User: The target is the transposase IS30-like HTH domain-containing protein from Eubacteriales.

Target sequence: MSKRHLMLKDRMELERLYGKGFGAAEIATKLKVHRSTVYNELKRGDTGEMDENGRFGYSAELAQQRLLENYRQRRTARA

Starting antibody Fv: VH: QVQLVQSGAEVKKPGSSVKVSCKASGYTFIDYVIHWVRQAPGQGLEWMGEIFPRLIMIDYNQRFKGRVTITADESTSTAYMELSSLRSEDTAVYYCARGLEDAPLVLGIWGQGTLVTVSS VL: DIVMTQTPLSLSVTPGQPASISCRSSQSLVDSNGDTYLHWYLQKPGQSPQLLIYEVSNRYSGVPDRFSGSGSGTDFTLKISRVEAEDVGVYYCMQTNEVPDTFGQGTKLEIK

A model of the two together, with the target as the first chain:
């Protein structure tokens, strides 16, 4: 069974759907991922600033950046 | 230490509403999903819905559509579940529970439960 | 809704003996990432539920290693290698693959 991972394009679509005010279950359905993946991804890309829907914002770019930083930390720990 | 402390037992009449509180302590409240689960006397567990307070993201069990409202107040680190148009079959213990950090749908910490009795 | 079916519904075990509880889902609990959203809880008499096993086989912090979970797809098992008196209660499996999240009916474990 091949495992589906969020790619940058998926994060950009998440950003778009989240910006429209959708909830986790609805985003999960549209992206064909699990709602726990949506929750964890929204935490990864949390901008720390309120968006126009009165929620903390999400940035696909920031999430991607933090994912890459996580990979660097794992490689460093193996040294 | 991580705790969820719920409001006390309530006796309600059919057609009224109940609002159960769940006060969190020992962790950063807005960073974890809070779930509501109920248990009728002598019966199993029933998931009612969840809220992620940081994002104000809420999902409900559609079985309760229109009757349940889940909210959170960051300033008091308290989640709430309100159930309206109460019926005798809503007599149950109502639990709040907190997800794990990286597994938000896994209920690692539970409140003590709140008995709600709906008597005709 | 995903229906969760536990067997047996009641189990009486001599202390020190093994116990096995089956949980079956009406559809696969595997997501597109290959993760499986099946969890096990114990409700001891008069207490709130407590987490035992999450995502099929991961033992929660503080849960004794005599508890183990296994299974895949739609068919899952919780095993207790040697039952102790403190293990008495009702065991529930739970799926969180699709909203609404649903529990099995519960399996009551008693000591003979």
């Amino acid at each position: 069974m091949s495992k589906r991972h969020l790619m940058l394009k998926d994060r950009m679509e998440l950003e778009r759907l989240y910006g429209k005010g959708f909830g986790a279950a609805e985003i999960a359905t549209k992206l064909k991922v699990h709602r726990s993946t949506v929750y964890n991804e929204l935490k990864r890309g949390d901008t720390g600033e309120m968006d126009e829907n009165g929620r903390f914002g999400y940035s696909a770019e920031l999430a991607q950046q933090r994912l890459l930083e996580n990979y660097r930390q794992r490689r460093t720990a193996r040294a | 230490q991580v705790q969820l402390v719920q409001s006390g037992a309530e006796v309600k009449k059919p057609g009224s509403s109940v609002k159960v509180s769940c006060k969190a302590s020992g962790y950063t409240f807005i960073d974890y999903v809070i779930h509501w689960v109920r248990q009728a006397p002598g019966q199993g567990l029933e998931w009612m819905g969840e809220i992620f307070p940081r994002l104000i993201m809420i999902d409900y069990n559609q079985r309760f559509k229109g009757r349940v409202t889940i909210t959170a107040d960051e300033s008091t680190s308290t989640a709430y579940m309100e159930l309206s148009s109460l019926r005798s079959e809503d007599t149950a213990v109502y639990y709040c529970a907190r997800g794990l950090e990286d597994a938000p749908l896994v209920l690692g910490i539970w409140g003590q439960g709140t008995l709600v009795t709906v008597s005709s | 809704d995903i229906v969760m079916t536990q067997t047996p519904l009641s189990l009486s075990v001599t202390p020190g003996q093994p116990a096995s509880i089956s949980c079956r889902s009406s559809q696969s609990l595997v997501d597109s990432n290959g993760d499986t959203y099946l969890h096990w809880y114990l409700q001891k008499p008069g207490q709130s539920p407590q987490l035992l096993i999450y995502e099929v086989s991961n033992r929660y912090s503080g849960v004794p290693d005599r508890f183990s979970g296994s299974g895949s797809g739609t068919d899952f098992t919780l095993k207790i290698s040697r039952v102790e008196a403190e293990d008495v209660g009702v065991y529930y499996c739970m799926q969180t693959n699709e909203v609404p999240d649903t529990f099995g009916q519960g399996t009551k474990l008693e000591i003979k």

Advisor: All structures and effects described here are computed predictions, with no binding measurements behind them.

User: Numbering each chain sequentially, the backbone of VL T96 in CDR-L3 hydrogen-bonds to target H34. What does T96→Y do?

Advisor: It is predicted to diminish binding sharply. The mutant has no reliable docked arrangement, so contacts cannot explain the loss, though tyrosine may be too bulky here. The starting design remains the current lead.

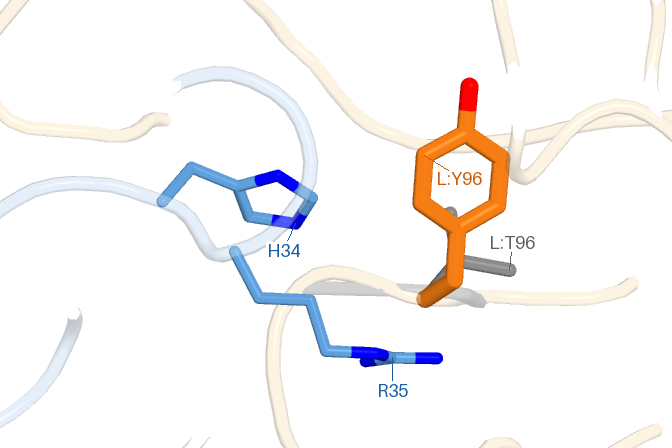
VL T96→Y is overlaid on the earlier pose near target H34 and R35, with the old side chain gray, the new one orange and target residues blue. In every panel, a dashed line is a polar contact in that particular model; only those that persist from model to model count as bonds in the text.

User: VH D59 in CDR-H2 rests against target A25. What about D59→Y?

Advisor: This edit is predicted to greatly diminish binding and is dropped. The antibody cannot be placed with confidence; perhaps the ring does not fit the space that aspartate occupies.

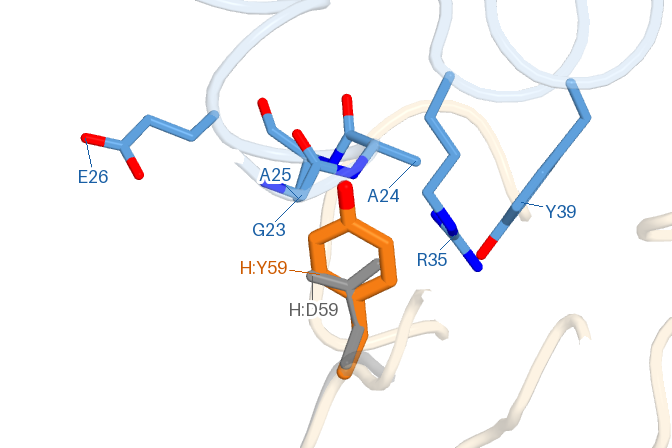
VH D59→Y is overlaid on the earlier pose beside target A24, A25, R35 and Y39.

User: And VL D35→Y, where the CDR-L1 aspartate touches target K3?

Advisor: Predicted binding is essentially unchanged. Tyrosine keeps that contact and adds a hydrogen bond to target K3, while VL Y37 gains one to target H34. These apparently bring little net benefit, and aspartate stays.

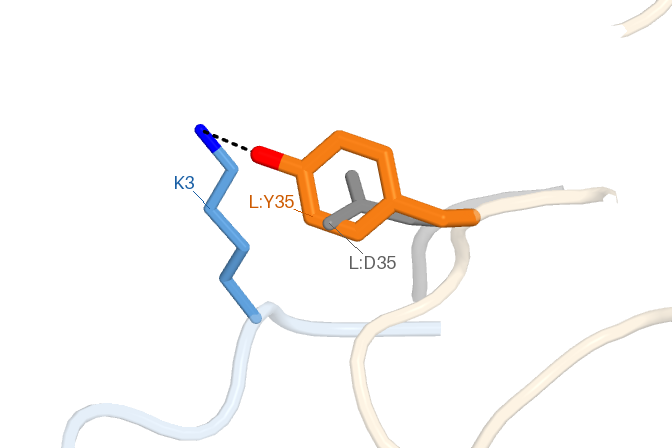
VL D35→Y is shown with target K3.

User: VH D102 in CDR-H3 hydrogen-bonds through its backbone to target N40. How does D102→K fare?

Advisor: It is predicted to boost binding, and this mutant becomes the current lead. Lysine makes the same backbone bond, so direct contacts do not explain the gain. The charge reversal might suit the loop's shape or surroundings.

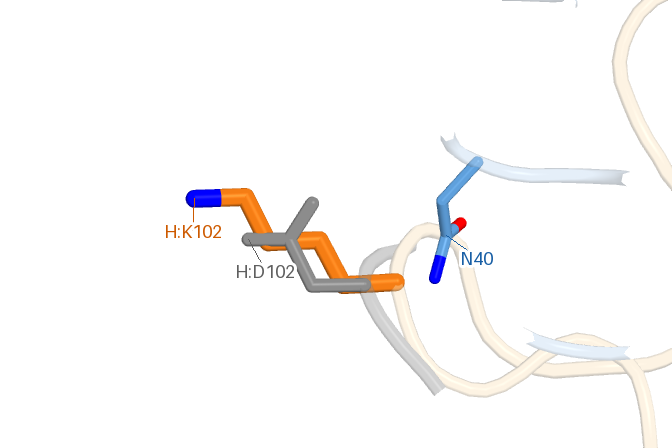
VH D102→K is shown with target N40.

User: VH E50 in CDR-H2 forms a salt bridge with target R35, and both touches and hydrogen-bonds to target Y39. What happens with E50→M?

Advisor: Binding is predicted to diminish steeply, so glutamate is retained. No dependable complex emerges. Methionine has similar length but lacks the carboxylate, which probably holds both target side chains in place.

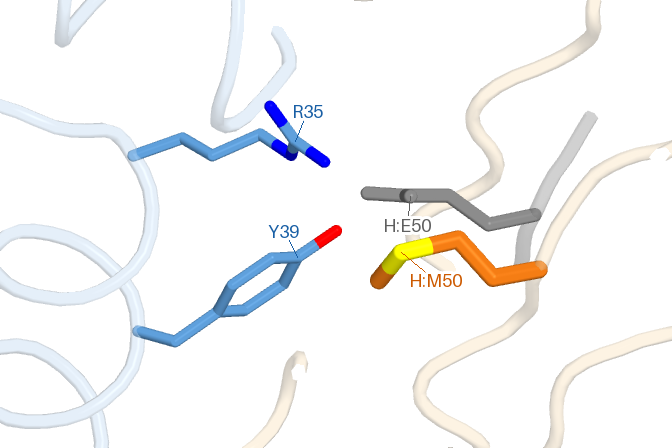
VH E50→M appears beside target R35 and Y39.

User: Back at VH D59, next to target A25, what about D59→I?

Advisor: Isoleucine is predicted to diminish binding and is not kept. It only grazes target A24, A25, R35 and Y39, and VH L105 loses contact with target H34. Together with the tyrosine mutant, this suggests that larger, more hydrophobic side chains fit poorly here.

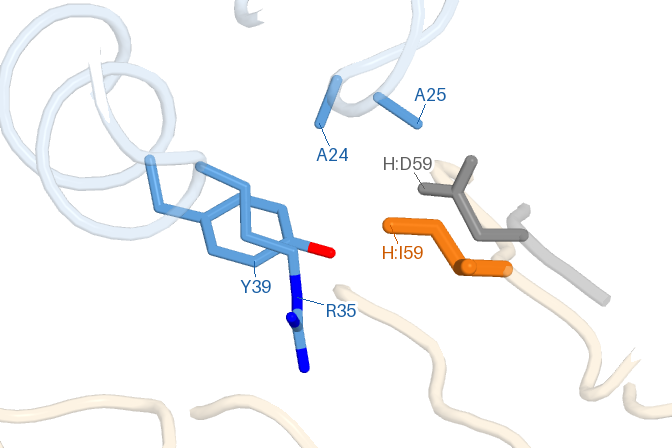
VH D59→I appears among target A24, A25, R35 and Y39.

User: In the current lead, VL S32 in CDR-L1 touches target R4, shares a backbone-to-backbone hydrogen bond with it, and bonds to the backbone of target K32. What does S32→R do?

Advisor: The edit is predicted to diminish binding and is set aside. Arginine lies against target K32 but brings its positive charge near target R4, so repulsion is a likely cause. VL N33 also loses a hydrogen bond to target T37, and VH L105 its contact with target H34.

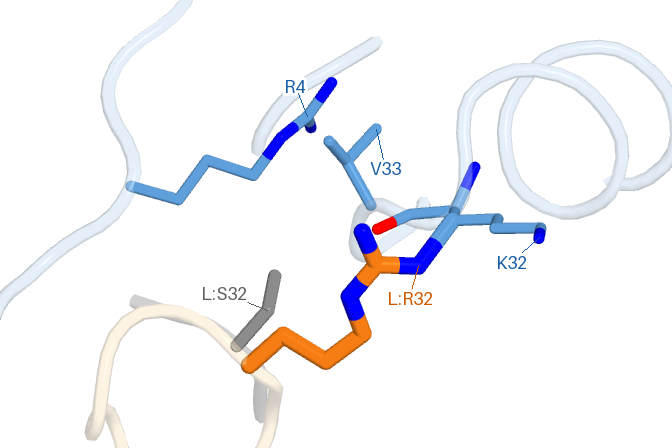
VL S32→R is drawn with target R4, K32 and V33.

User: VH I56 in CDR-H2 has no consistent target contact. Does I56→G matter?

Advisor: Binding is predicted to stay about level, leaving the current lead in place. Glycine just brushes target R55, and VH D59 stops touching target A25. The isoleucine side chain seems to contribute little.

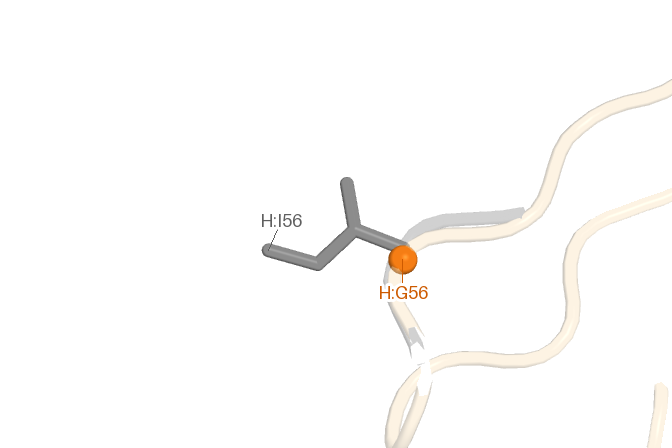
VH I56→G is shown with no target residue near enough to draw.

User: What about VL S32→I, replacing the serine that bonds to the backbones of target R4 and K32?

Advisor: Isoleucine is predicted to boost binding and joins VH K102 in the current lead. It rests against target R4, although serine's hydrogen bonds disappear, as does the one from VL N33 to target T37. Plausibly, an uncharged hydrophobic group can use the hydrocarbon stretch of target R4 without the repulsion that arginine meets.

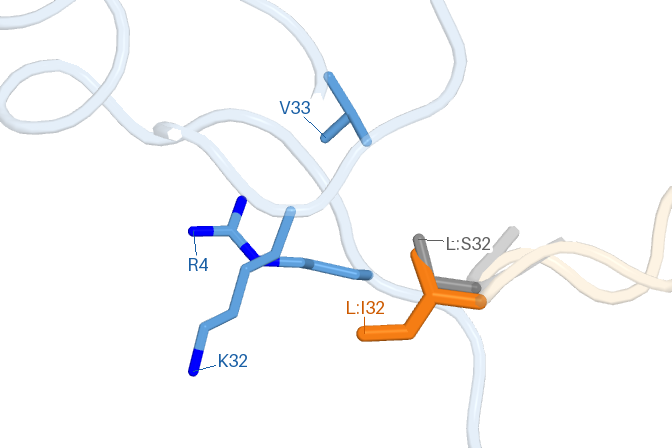
VL S32→I is drawn with target R4, K32 and V33.

User: VH R54 in CDR-H2 lies against target D46 and F56, forming a salt bridge with the aspartate. What follows from R54→S?

Advisor: This mutant is predicted to diminish binding severely, so arginine stays. Serine scarcely reaches target F56 and makes no salt bridge. Losing both reach and charge probably accounts for the drop.

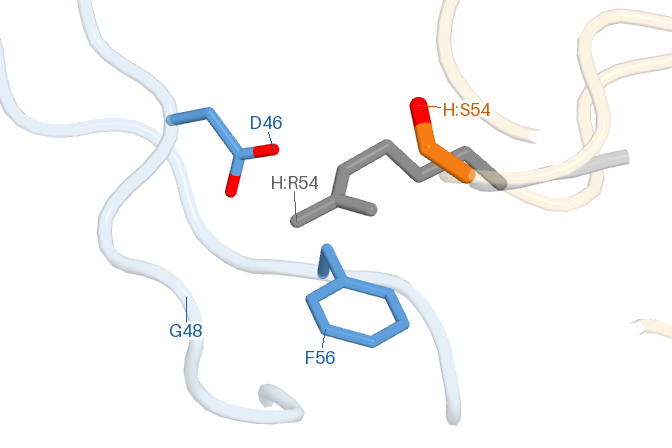
VH R54→S is shown near target D46, G48 and F56.

User: VH K102 has its backbone bond to target N40. How about K102→L?

Advisor: Leucine is predicted to diminish binding drastically, and lysine is kept. The mutant's placement is too uncertain to read contacts from. Since both aspartate and lysine support a modelled complex, this loop position may need a charged or polar side chain.

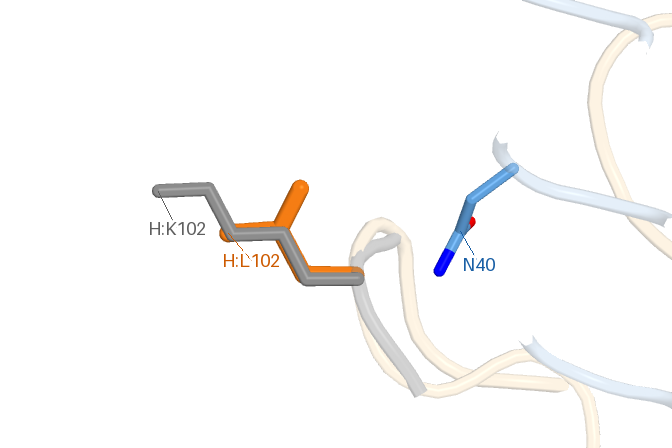
VH K102→L is shown near target N40.

User: VH L55 in CDR-H2 nestles against target Y18 and L42. What does L55→H change?

Advisor: It is predicted to boost binding and is carried into the current lead. Histidine keeps both contacts, touches target F56, and hydrogen-bonds to target Y18, D46 and the F56 backbone. VH R54 gains a backbone-to-backbone bond with target F56 and VH I56 meets target R55, while VH M57 leaves target Y39. A ring that can both pack and hydrogen-bond likely suits this partly polar patch better than leucine.

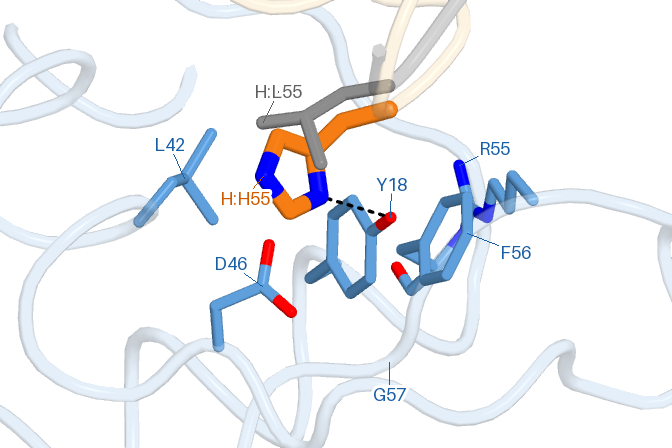
VH L55→H appears among target Y18, L42, D46 and F56.

User: With VH I56 now touching target R55, what does I56→Y do?

Advisor: No appreciable change in binding is predicted, so isoleucine remains. Tyrosine also lies against target R55, and VL N97 gains a backbone bond to target H34. With glycine tolerated earlier, side-chain size seems to matter little here.

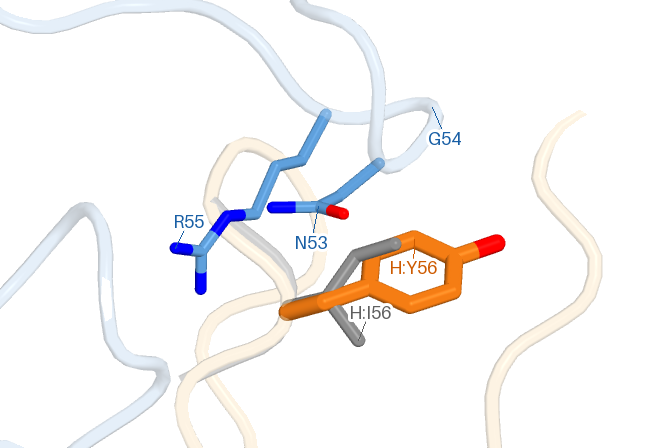
VH I56→Y appears beside target N53, G54 and R55.

User: VH M57 in CDR-H2 contacts target Y18, G23, A24 and L42. And M57→V?

Advisor: Binding is predicted to diminish, and the current lead keeps methionine. Valine touches target G23, A24 and Y39 but misses Y18 and L42. VH H55 loses its bond to target D46, and VH D59 its packing and hydrogen bond with target A25. The shorter, branched side chain probably underfills the site and unsettles its neighbours.

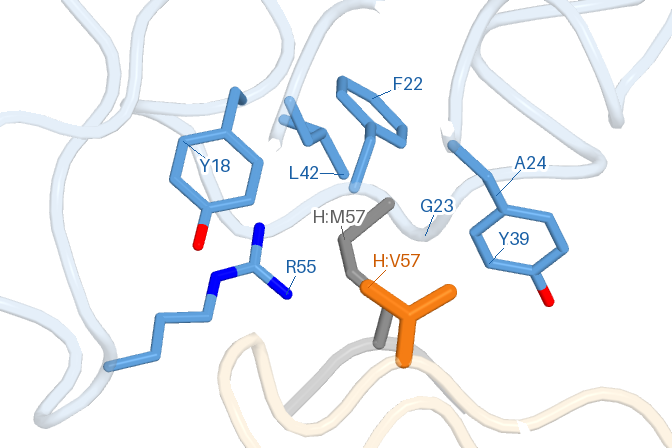
VH M57→V is drawn with target Y18, G23, A24, Y39 and L42.

User: VH D59 now hydrogen-bonds to the backbones of target A24 and A25, still touching the latter. What about D59→N?

Advisor: Predicted binding holds roughly steady, and aspartate stays. Asparagine bonds to target Y39 instead, VH M57 regains contact with that tyrosine, and VL N97 gains a backbone bond to target H34. Set beside the tyrosine and isoleucine mutants, this suggests that small size and polarity matter more than charge.

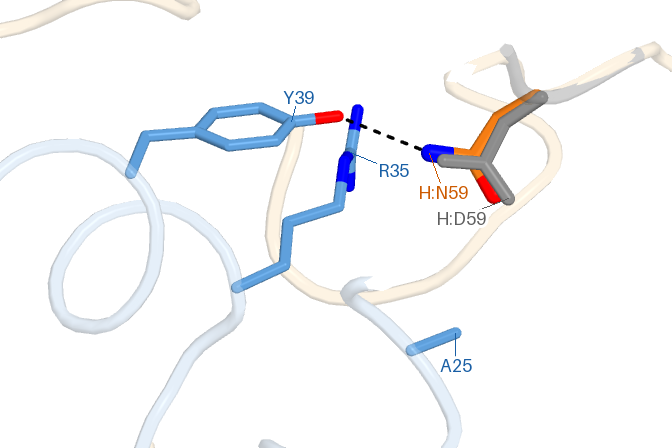
VH D59→N is shown near target A25, R35 and Y39, with the old binder overlaid on the new pose.

User: VH R54 has its salt bridge to target D46, its backbone bond to target F56, and packing against both. How does R54→I fare?

Advisor: It is predicted to diminish binding heavily and is not adopted. Isoleucine still touches both residues, but the salt bridge and backbone bond vanish, along with the bond from VH H55 to target D46. Given the similar result with serine, the charge pair looks important, and packing alone seems unable to replace it.

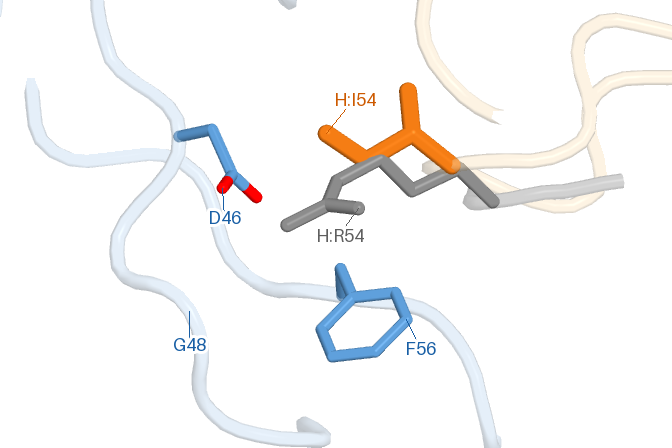
VH R54→I is drawn with target D46, G48 and F56.

User: Which design comes out best overall?

Advisor: The current lead, carrying VH D102→K, VL S32→I and VH L55→H, is predicted to boost binding greatly over the start, and its interface is modelled with confidence.

Its sequence: VH: QVQLVQSGAEVKKPGSSVKVSCKASGYTFIDYVIHWVRQAPGQGLEWMGEIFPRHIMIDYNQRFKGRVTITADESTSTAYMELSSLRSEDTAVYYCARGLEKAPLVLGIWGQGTLVTVSS VL: DIVMTQTPLSLSVTPGQPASISCRSSQSLVDINGDTYLHWYLQKPGQSPQLLIYEVSNRYSGVPDRFSGSGSGTDFTLKISRVEAEDVGVYYCMQTNEVPDTFGQGTKLEIK

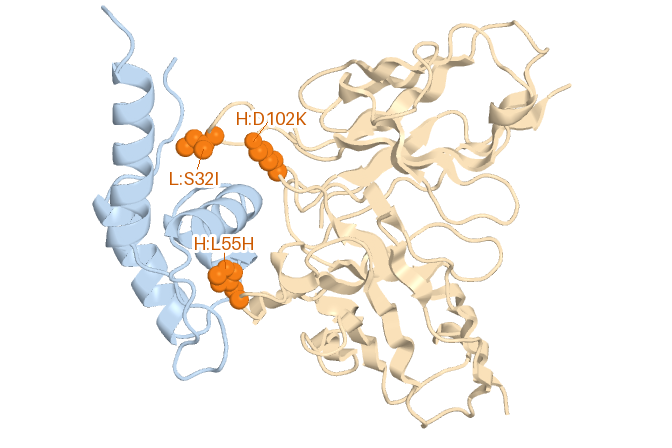
The whole final complex shows the target in pale blue and the binder in pale orange, with side chains that differ from the start as orange spheres.

User: What does this target want from a binder?

Advisor: The predictions favor charged partners for target R35 and D46: acidic VH E50 for the first, and long, basic VH R54 for the second. Nearby, they favor a hydrogen-bonding ring at VH 55, a long, flexible hydrophobic side chain at VH 57 and a small polar one at VH 59. Isoleucine suits VL 32 beside target R4, and lysine is the best residue tried at VH 102. VH 56 and VL 35 tolerate the edits made there.

In the modelled complex, VH V33, F52, P104 and L105 also surround target Y39, and VL D101 pairs with target R35, although no mutant tests them.

The predictions argue against removing the charge at VH 50 or 54, shortening VH 57 to valine, or placing bulky side chains at VH 59, tyrosine at VL 96, leucine at VH 102 or arginine at VL 32.